Client: Which surface does this nanobody cover on its target, a hemerythrin-like domain-containing protein from Rhodospirillales?

The target sequence is: MPVLQWDDGLNVGVGFMDADHVVAAEQINGLADAADAAQRASLLAAFIDHCRHHFAREEGLMEKTGFFALGCHRGEHQRVLSELADVQAKLAAGESVDSYFRDDLPNWLMIHRNTMDAITAEFARSAGYTE

The starting nanobody is: QWQLVESGGGLVQAGGSLRLSCTASGFTFDIDYMGWYRQTAGNEREWVAFIDYDGKTKYADSVKGRFTISRDNAKNTVYLQMNSLKPEDTAVYYCAALVVRRGPFFGLLMYWGQGTPVTVSS

Predicted complex (target, then binder):
């Protein structure tokens, strides 16, 4: 069973965010089910690259629409990227990281989507953003 | 058990003024942002104004120069002074409180009042 089952009910109503979240969920499921450390390391690098691109697009939206809580949302993006880099180092050192990918990261995505991303998307629509 | 209680809504003639207030109670932590949204029947909720804990403000273009938001942190109260009211300002006005959740899962929590109707007649 995948650790995340993404469906349309989890969309926040902004096209690029919803598309990027589907990709992120698929990548997290792949990380949770990786066959070995080498595969997990490759998938993790791809996921980090996806996050950097996705966070930059979200932060651009927040700047364009003037989202009042941009600072705390951007701060959480920076925190999780640092966390992923730390986990990447642990994986390279042969440390166990299975619970991070099976529990911590999926839970983070759901909470981040349910709170920060949902509020950001609603604000953007209320400010006239139509994409 | 938290509450957001709005007051000050009502019927006013075009060109008139109203002052809305919203008092937050039952929050065990500081509220990071307070603000107002409004909604007309059949339309999505439109943000109006926000103010952070330090008093920095932001306004929707449709109300700039006419509406002023302020807050009293000691009373956990936000105010919206609405001047030069127009019939298009007619809406239900909702108080919003936005709290930054700290902990193992960092997030934003939004809390809503029940709304206070404002009618601006021509």
């Amino acid at each position: 069973m995948p650790v995340l089952q993404w469906d349309d009910g989890l969309n926040v109503g902004v096209g690029f965010m919803d598309a990027d979240h589907v990709v992120a969920a698929e990548q997290i499921n792949g990380l949770a089910d990786a066959a070995d450390a080498a595969q997990r390391a490759s998938l993790l690098a791809a996921f980090i690259d996806h996050c950097r691109h996705h966070f930059a697009r979200e932060e651009g939206l927040m700047e364009k629409t003037g989202f009042f809580a941009l600072g705390c949302h951007r701060g959480e993006h920076q925190r999780v990227l640092s966390e992923l880099a730390d986990v990447q180092a642990k994986l390279a050192a042969g440390e166990s990281v299975d619970s991070y990918f099976r529990d911590d990261l999926p839970n983070w995505l759901m909470i981040h989507r349910n709170t920060m991303d949902a509020i950001t998307a609603e604000f953007a629509r209320s400010a006239g953003y139509t994409e | 058990q938290w509450q957001l209680v709005e007051s000050g809504g009502g019927l006013v003639q075009a060109g008139g003024s109203l002052r809305l207030s919203c008092t937050a109670s039952g929050f065990t932590f500081d509220i990071d942002y307070m603000g107002w949204y409004r909604q007309t029947a059949g339309n999505e909720r439109e943000w109006v104004a926000f103010i952070d804990y330090d008093g920095k403000t932001k306004y929707a273009d449709s109300v700039k120069g006419r509406f002023t938001i302020s807050r009293d942190n000691a009373k956990n109260t936000v105010y919206l002074q609405m001047n030069s009211l127009k019939p298009e300002d007619t809406a239900v006005y909702y108080c919003a409180a936005l709290v930054v959740r700290r902990g193992p899962f960092f997030g934003l929590l939004m809390y809503w009042g029940q709304g206070t109707p404002v009618t601006v007649s021509s």

Consultant: It covers a loop from Gly66 to Ala69 and helical surfaces spanning Cys72 to Arg79 and Asn107 to Ala127. Numbering runs sequentially along each chain, with no antibody scheme. All structures and binding changes here are computed predictions, not measurements.

Client: The starting design is our parent sequence. Its CDR1 residue Tyr33 rests on target Phe68 and Ala69, while Leu109 in CDR3 grazes target Thr115 and Ile119. Does p.Tyr33His/p.Leu109Ile improve recognition?

Consultant: No, predicted recognition worsens, so the parent stays. The mutant has no reliable modelled placement, and this pair alone cannot show which substitution is responsible.

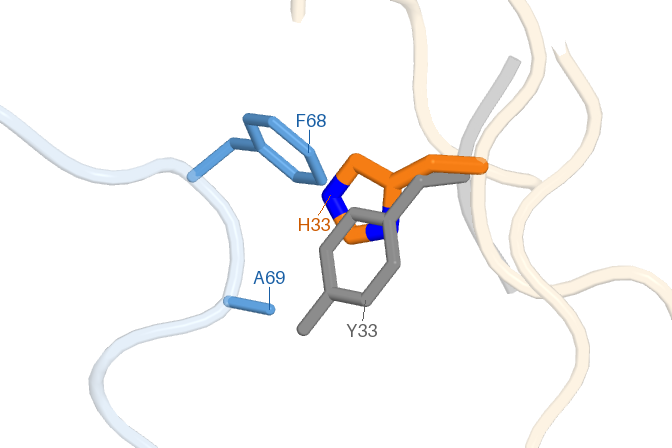
The p.Tyr33His substitution beside target Phe68 and Ala69, with the old side chain gray, the new one orange and target residues blue. These views use one predicted model apiece and draw its polar contacts as dashes; only those that persist from model to model count as bonds in the text.

Client: Asp52 in CDR2 has no lasting contact, and Phe106 in CDR3 lies against target Cys72, Glu76 and Met116. How does p.Asp52Asn/p.Phe106Ile bind compared with the parent sequence?

Consultant: It is predicted to bind about as the parent does, and is not kept. Asn52 also makes no lasting contact. Ile106 loses Cys72, still meets Glu76 and Met116, and forms a backbone hydrogen bond to Glu76. An aromatic ring seems dispensable here.

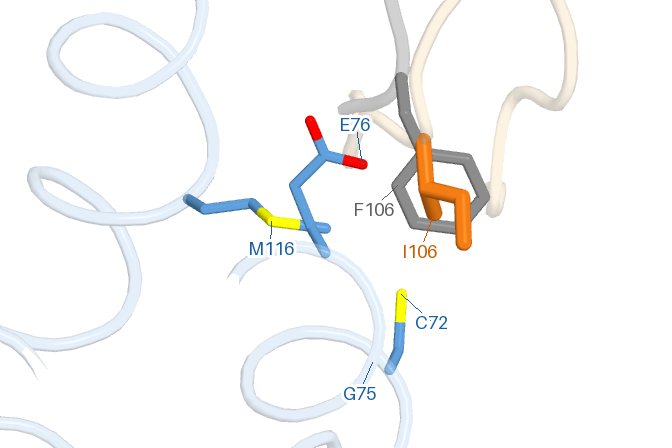
The p.Phe106Ile substitution with target Cys72, Gly75, Glu76 and Met116.

Client: After p.Tyr33Ile, which replaces the ring resting on target Phe68 and Ala69, does the nanobody bind more or less avidly?

Consultant: Less avidly, the prediction suggests, and the parent stays. There is no dependable pose to inspect, but a branched aliphatic side chain may be a poor substitute for a flat ring against Phe68.

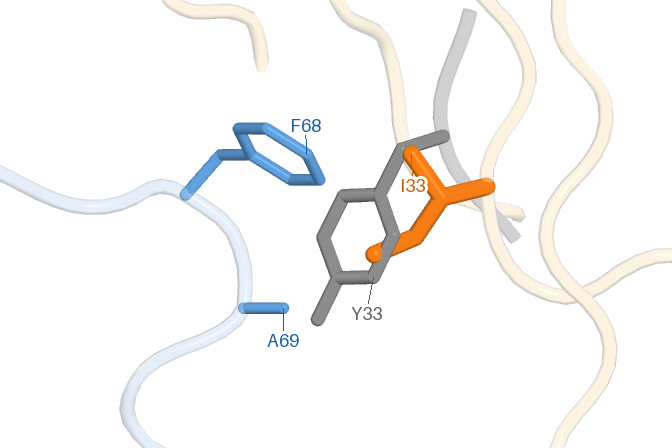
The p.Tyr33Ile substitution with target Phe68 and Ala69.

Client: Does p.Tyr33Arg/p.Ile51Met improve recognition? It changes that same tyrosine along with CDR2's Ile51, which has no regular partner on the target.

Consultant: No, predicted recognition worsens greatly, and both are dropped. The binding arrangement is uncertain. A flexible, charged arginine may suit the nonpolar Phe68 and Ala69 badly, though Met51 could contribute too.

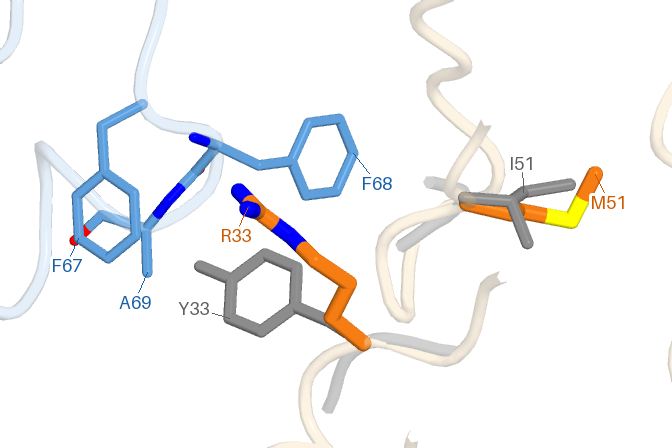
The p.Tyr33Arg/p.Ile51Met mutant laid onto the parent's pose, with target Phe67, Phe68 and Ala69.

Client: Arg101 in CDR3 makes no persistent contact. Describe how p.Arg101Lys binds compared with the parent sequence.

Consultant: Modelled binding is much the same, so arginine stays. Lysine makes no persistent contact either, and exchanging one positive side chain for another probably changes little that the target encounters.

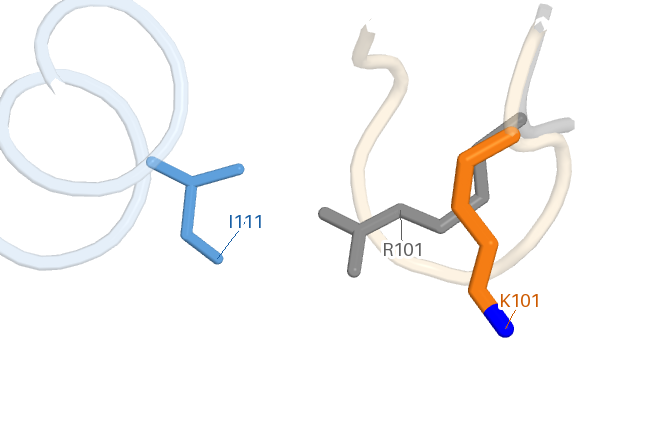
The p.Arg101Lys substitution with target Ile111.

Client: With p.Tyr33Met replacing the tyrosine against target Phe68 and Ala69, is binding more or less avid?

Consultant: Far less avid, by prediction, so tyrosine stays. No trustworthy pose emerges. As with isoleucine, hydrophobic character alone seems insufficient, and methionine's flexibility may add a cost.

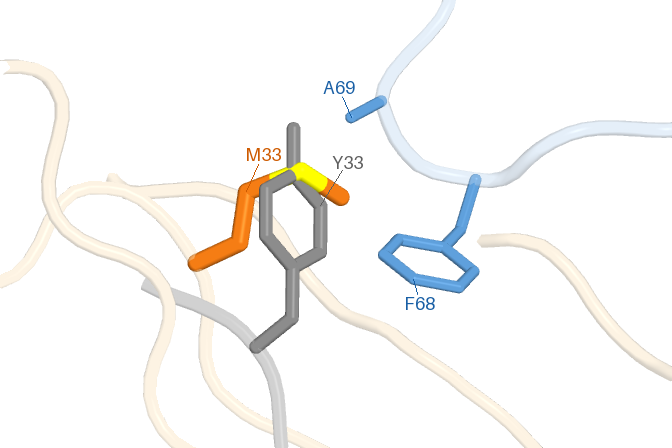
The p.Tyr33Met substitution with target Phe68 and Ala69.

Client: Binder Ile51 has no regular contact, and Leu109 only brushes target Thr115 and Ile119. Does p.Ile51Leu/p.Leu109Asn confer improved recognition?

Consultant: No, computed recognition worsens, and neither is kept. The mutant cannot be placed with confidence, and the sparse contacts of the old residues do not explain the loss.

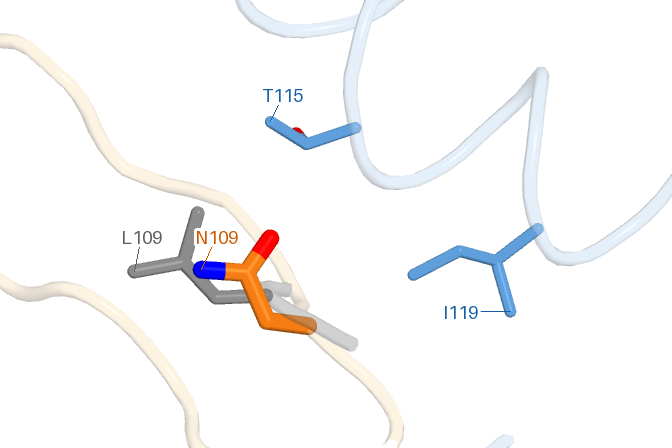
The p.Leu109Asn substitution with target Thr115 and Ile119.

Client: Neither Lys56 nor Thr57 in CDR2 consistently touches the target. How does p.Lys56Asp/p.Thr57Asp compare with the parent sequence?

Consultant: It is expected to bind about equally well, and the parent stands. Neither aspartate engages the target, which may be why the extra negative charge is tolerated. Elsewhere, binder Leu108 gains packing and a backbone hydrogen bond with target Thr115, without evident benefit.

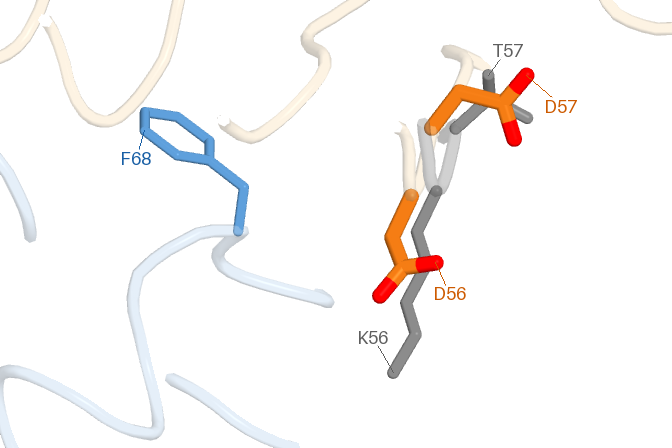
The p.Lys56Asp/p.Thr57Asp substitutions with target Phe68.

Client: Phe105 in CDR3 sits against target Asn107, Trp108 and Ile111. After p.Phe105Gly, does the nanobody bind more or less avidly?

Consultant: Less avidly in the prediction, so phenylalanine stays. Gly105 retains only a faint contact with Ile111. Removing the ring probably leaves a largely hydrophobic patch uncovered, and glycine may also loosen the loop.

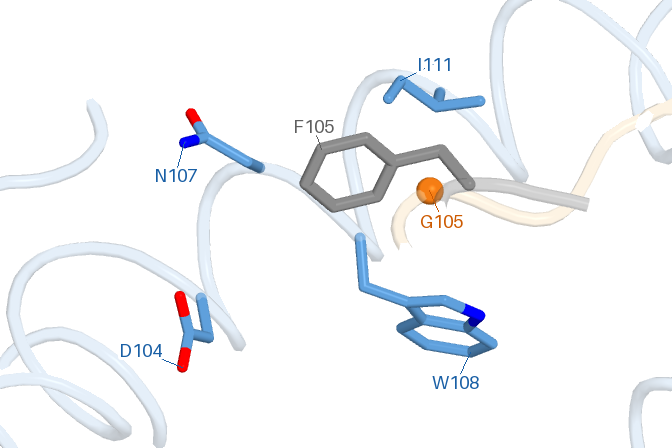
The p.Phe105Gly substitution with target Asp104, Asn107, Trp108 and Ile111.

Client: Does p.Leu109Gln, at the leucine that skims target Thr115 and Ile119, improve recognition?

Consultant: No; predicted recognition is essentially unaffected, and leucine stays. Gln109 just brushes Ile119, so this marginal position seems able to accept a polar side chain. Polarity at 109 is therefore unlikely to explain the p.Ile51Leu/p.Leu109Asn result by itself.

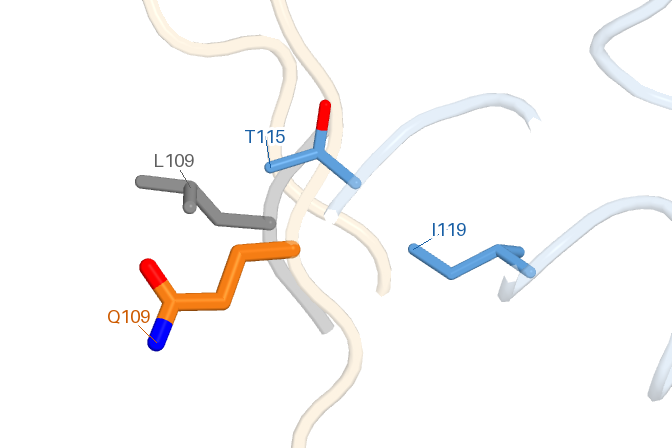
The p.Leu109Gln substitution with target Thr115 and Ile119.

Client: Take p.Tyr33His by itself, at the contact with target Phe68 and Ala69. How does it bind compared with the parent sequence?

Consultant: It is predicted to bind more weakly, and is set aside. Again the pose is unreliable. This substitution could thus account for the loss seen when it accompanies p.Leu109Ile. Histidine is aromatic, but its smaller, more polar ring probably covers the target loop less well.

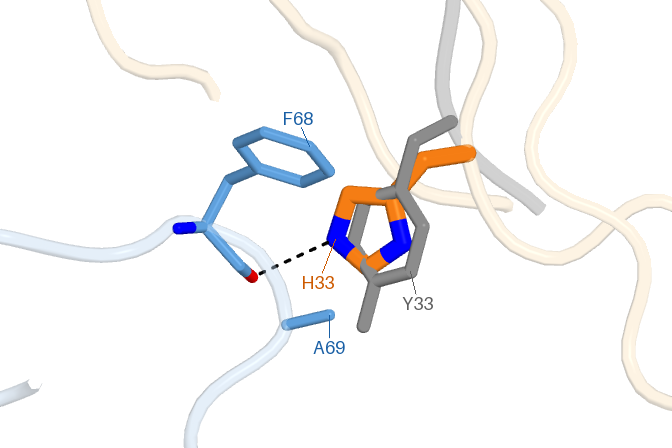
The lone p.Tyr33His substitution with target Phe68 and Ala69.

Client: Gly107 in CDR3 lightly touches target Thr115 and Met116. After p.Gly107Ala, is binding more or less avid?

Consultant: Far more avid, according to the prediction, and this mutant becomes the parent sequence. Ala107 settles against Thr115. Nearby, binder Phe105 gains target Arg79, and Phe106 gains a backbone hydrogen bond to target Glu76 while losing Met116; binder Leu108 loses target Cys72. The added methyl group may both fill a small gap and restrict the backbone, favoring a loop shape that fits the helices.

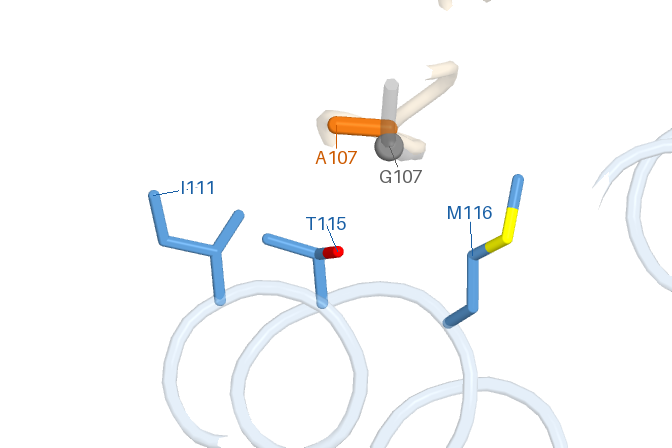
The p.Gly107Ala substitution with target Ile111, Thr115 and Met116.

Client: In this parent, CDR3's Leu98 contacts target Phe68 and Ile119. Phe106 contacts target Cys72 and Glu76, with that backbone hydrogen bond. Does p.Leu98Phe/p.Phe106Leu improve recognition?

Consultant: Yes, predicted recognition improves, and both join the parent sequence. Phe98 keeps the same partners, while Leu106 gives up Cys72 but retains the packing and hydrogen bond with Glu76. Binder Trp47, Phe50 and Leu108 pick up target Ala127, Phe123 and Ile119 respectively, and Leu108 leaves target Ala69. The larger ring at 98 may fill the space between Phe68 and Ile119 better, but neither substitution can be credited separately.

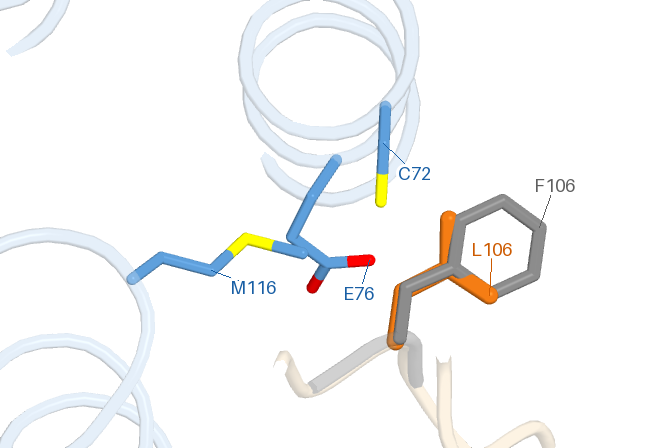
The p.Phe106Leu substitution with target Cys72, Glu76 and Met116.

Client: Binder Phe98 now meets target Phe68 and Ile119, and Pro104 grazes target Arg79. Describe how p.Phe98Met/p.Pro104Gly binds compared with the parent sequence.

Consultant: Modelled binding is weaker, so neither is kept. Met98 holds Phe68 but loses Ile119, Gly104 still grazes Arg79, and binder Phe50 loses target Phe123. Poorer hydrophobic packing, a floppier loop without proline, or both could be the cause.

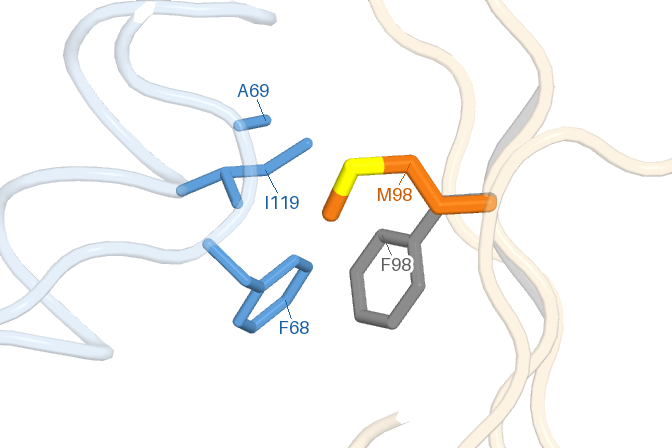
The p.Phe98Met substitution with target Phe68, Ala69 and Ile119.

Client: Met110 in CDR3 leans on target Ile119. After p.Met110Gln, does the nanobody bind more or less avidly?

Consultant: More avidly, the prediction indicates, and the substitution is carried forward. Gln110 still leans on Ile119 and adds a hydrogen bond to target Glu122, while binder Tyr37 regains its starting contact with target Ser126. Glutamine has a reach similar to methionine's, so it probably preserves the packing while offering an amide donor to the nearby carboxylate.

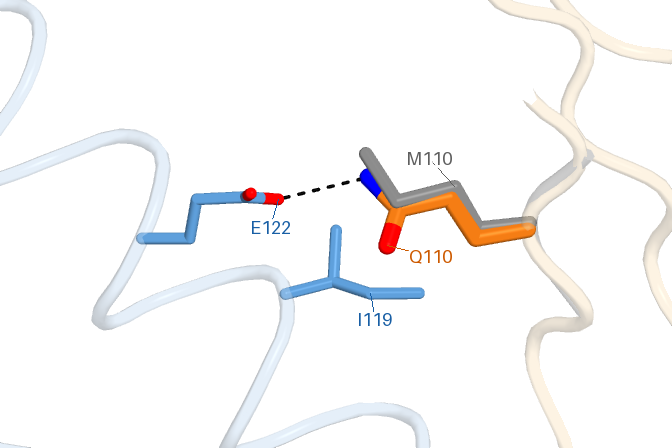
The p.Met110Gln substitution with target Ile119 and Glu122.

Client: Which design ranks best overall?

Consultant: The one carrying p.Leu98Phe/p.Phe106Leu/p.Gly107Ala/p.Met110Gln. Its predicted binding is far better than the starting design's, and its interface is modelled with confidence.

Its sequence is: QWQLVESGGGLVQAGGSLRLSCTASGFTFDIDYMGWYRQTAGNEREWVAFIDYDGKTKYADSVKGRFTISRDNAKNTVYLQMNSLKPEDTAVYYCAAFVVRRGPFLALLQYWGQGTPVTVSS

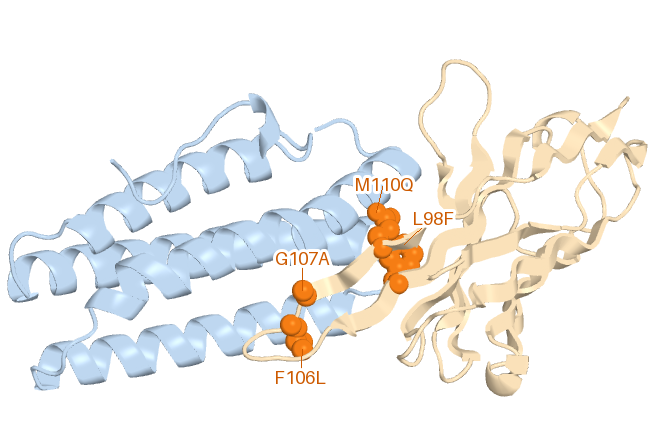
The whole final complex, with the target pale blue, the binder pale orange and the side chains that differ from the start as orange spheres.

Client: What does this target want from a binder?

Consultant: The predictions favor aromatic side chains around target Phe68. Binder Tyr33 is the clearest case, outranking histidine, isoleucine and methionine. Phe98 spans target Phe68 and Ile119, though its support comes from paired substitutions. Binder Tyr37, Trp47 and Phe50 together cover target Phe123, Ser126 and Ala127, Phe50 and Lys58 also touch Phe68, and Glu44 forms a salt bridge with target Arg125. Those positions are never varied, so their value is inferred from contacts alone.

Along the helices, the predictions favor a bulky hydrophobic residue at binder position 105, where phenylalanine meets target Arg79, Trp108 and Ile111. They favor alanine at 107 against target Thr115, and glutamine at 110 to touch target Ile119 while bonding to Glu122. Position 106 accepts an aliphatic side chain with a backbone hydrogen bond to target Glu76, and Leu108 covers target Met116 and Ile119.

They argue against replacing Tyr33, against glycine at 105 or 107, and against the pairs p.Phe98Met/p.Pro104Gly and p.Ile51Leu/p.Leu109Asn. The substitutions at binder positions 52, 56, 57 and 101, which lack lasting target contacts, bring no evident predicted gain.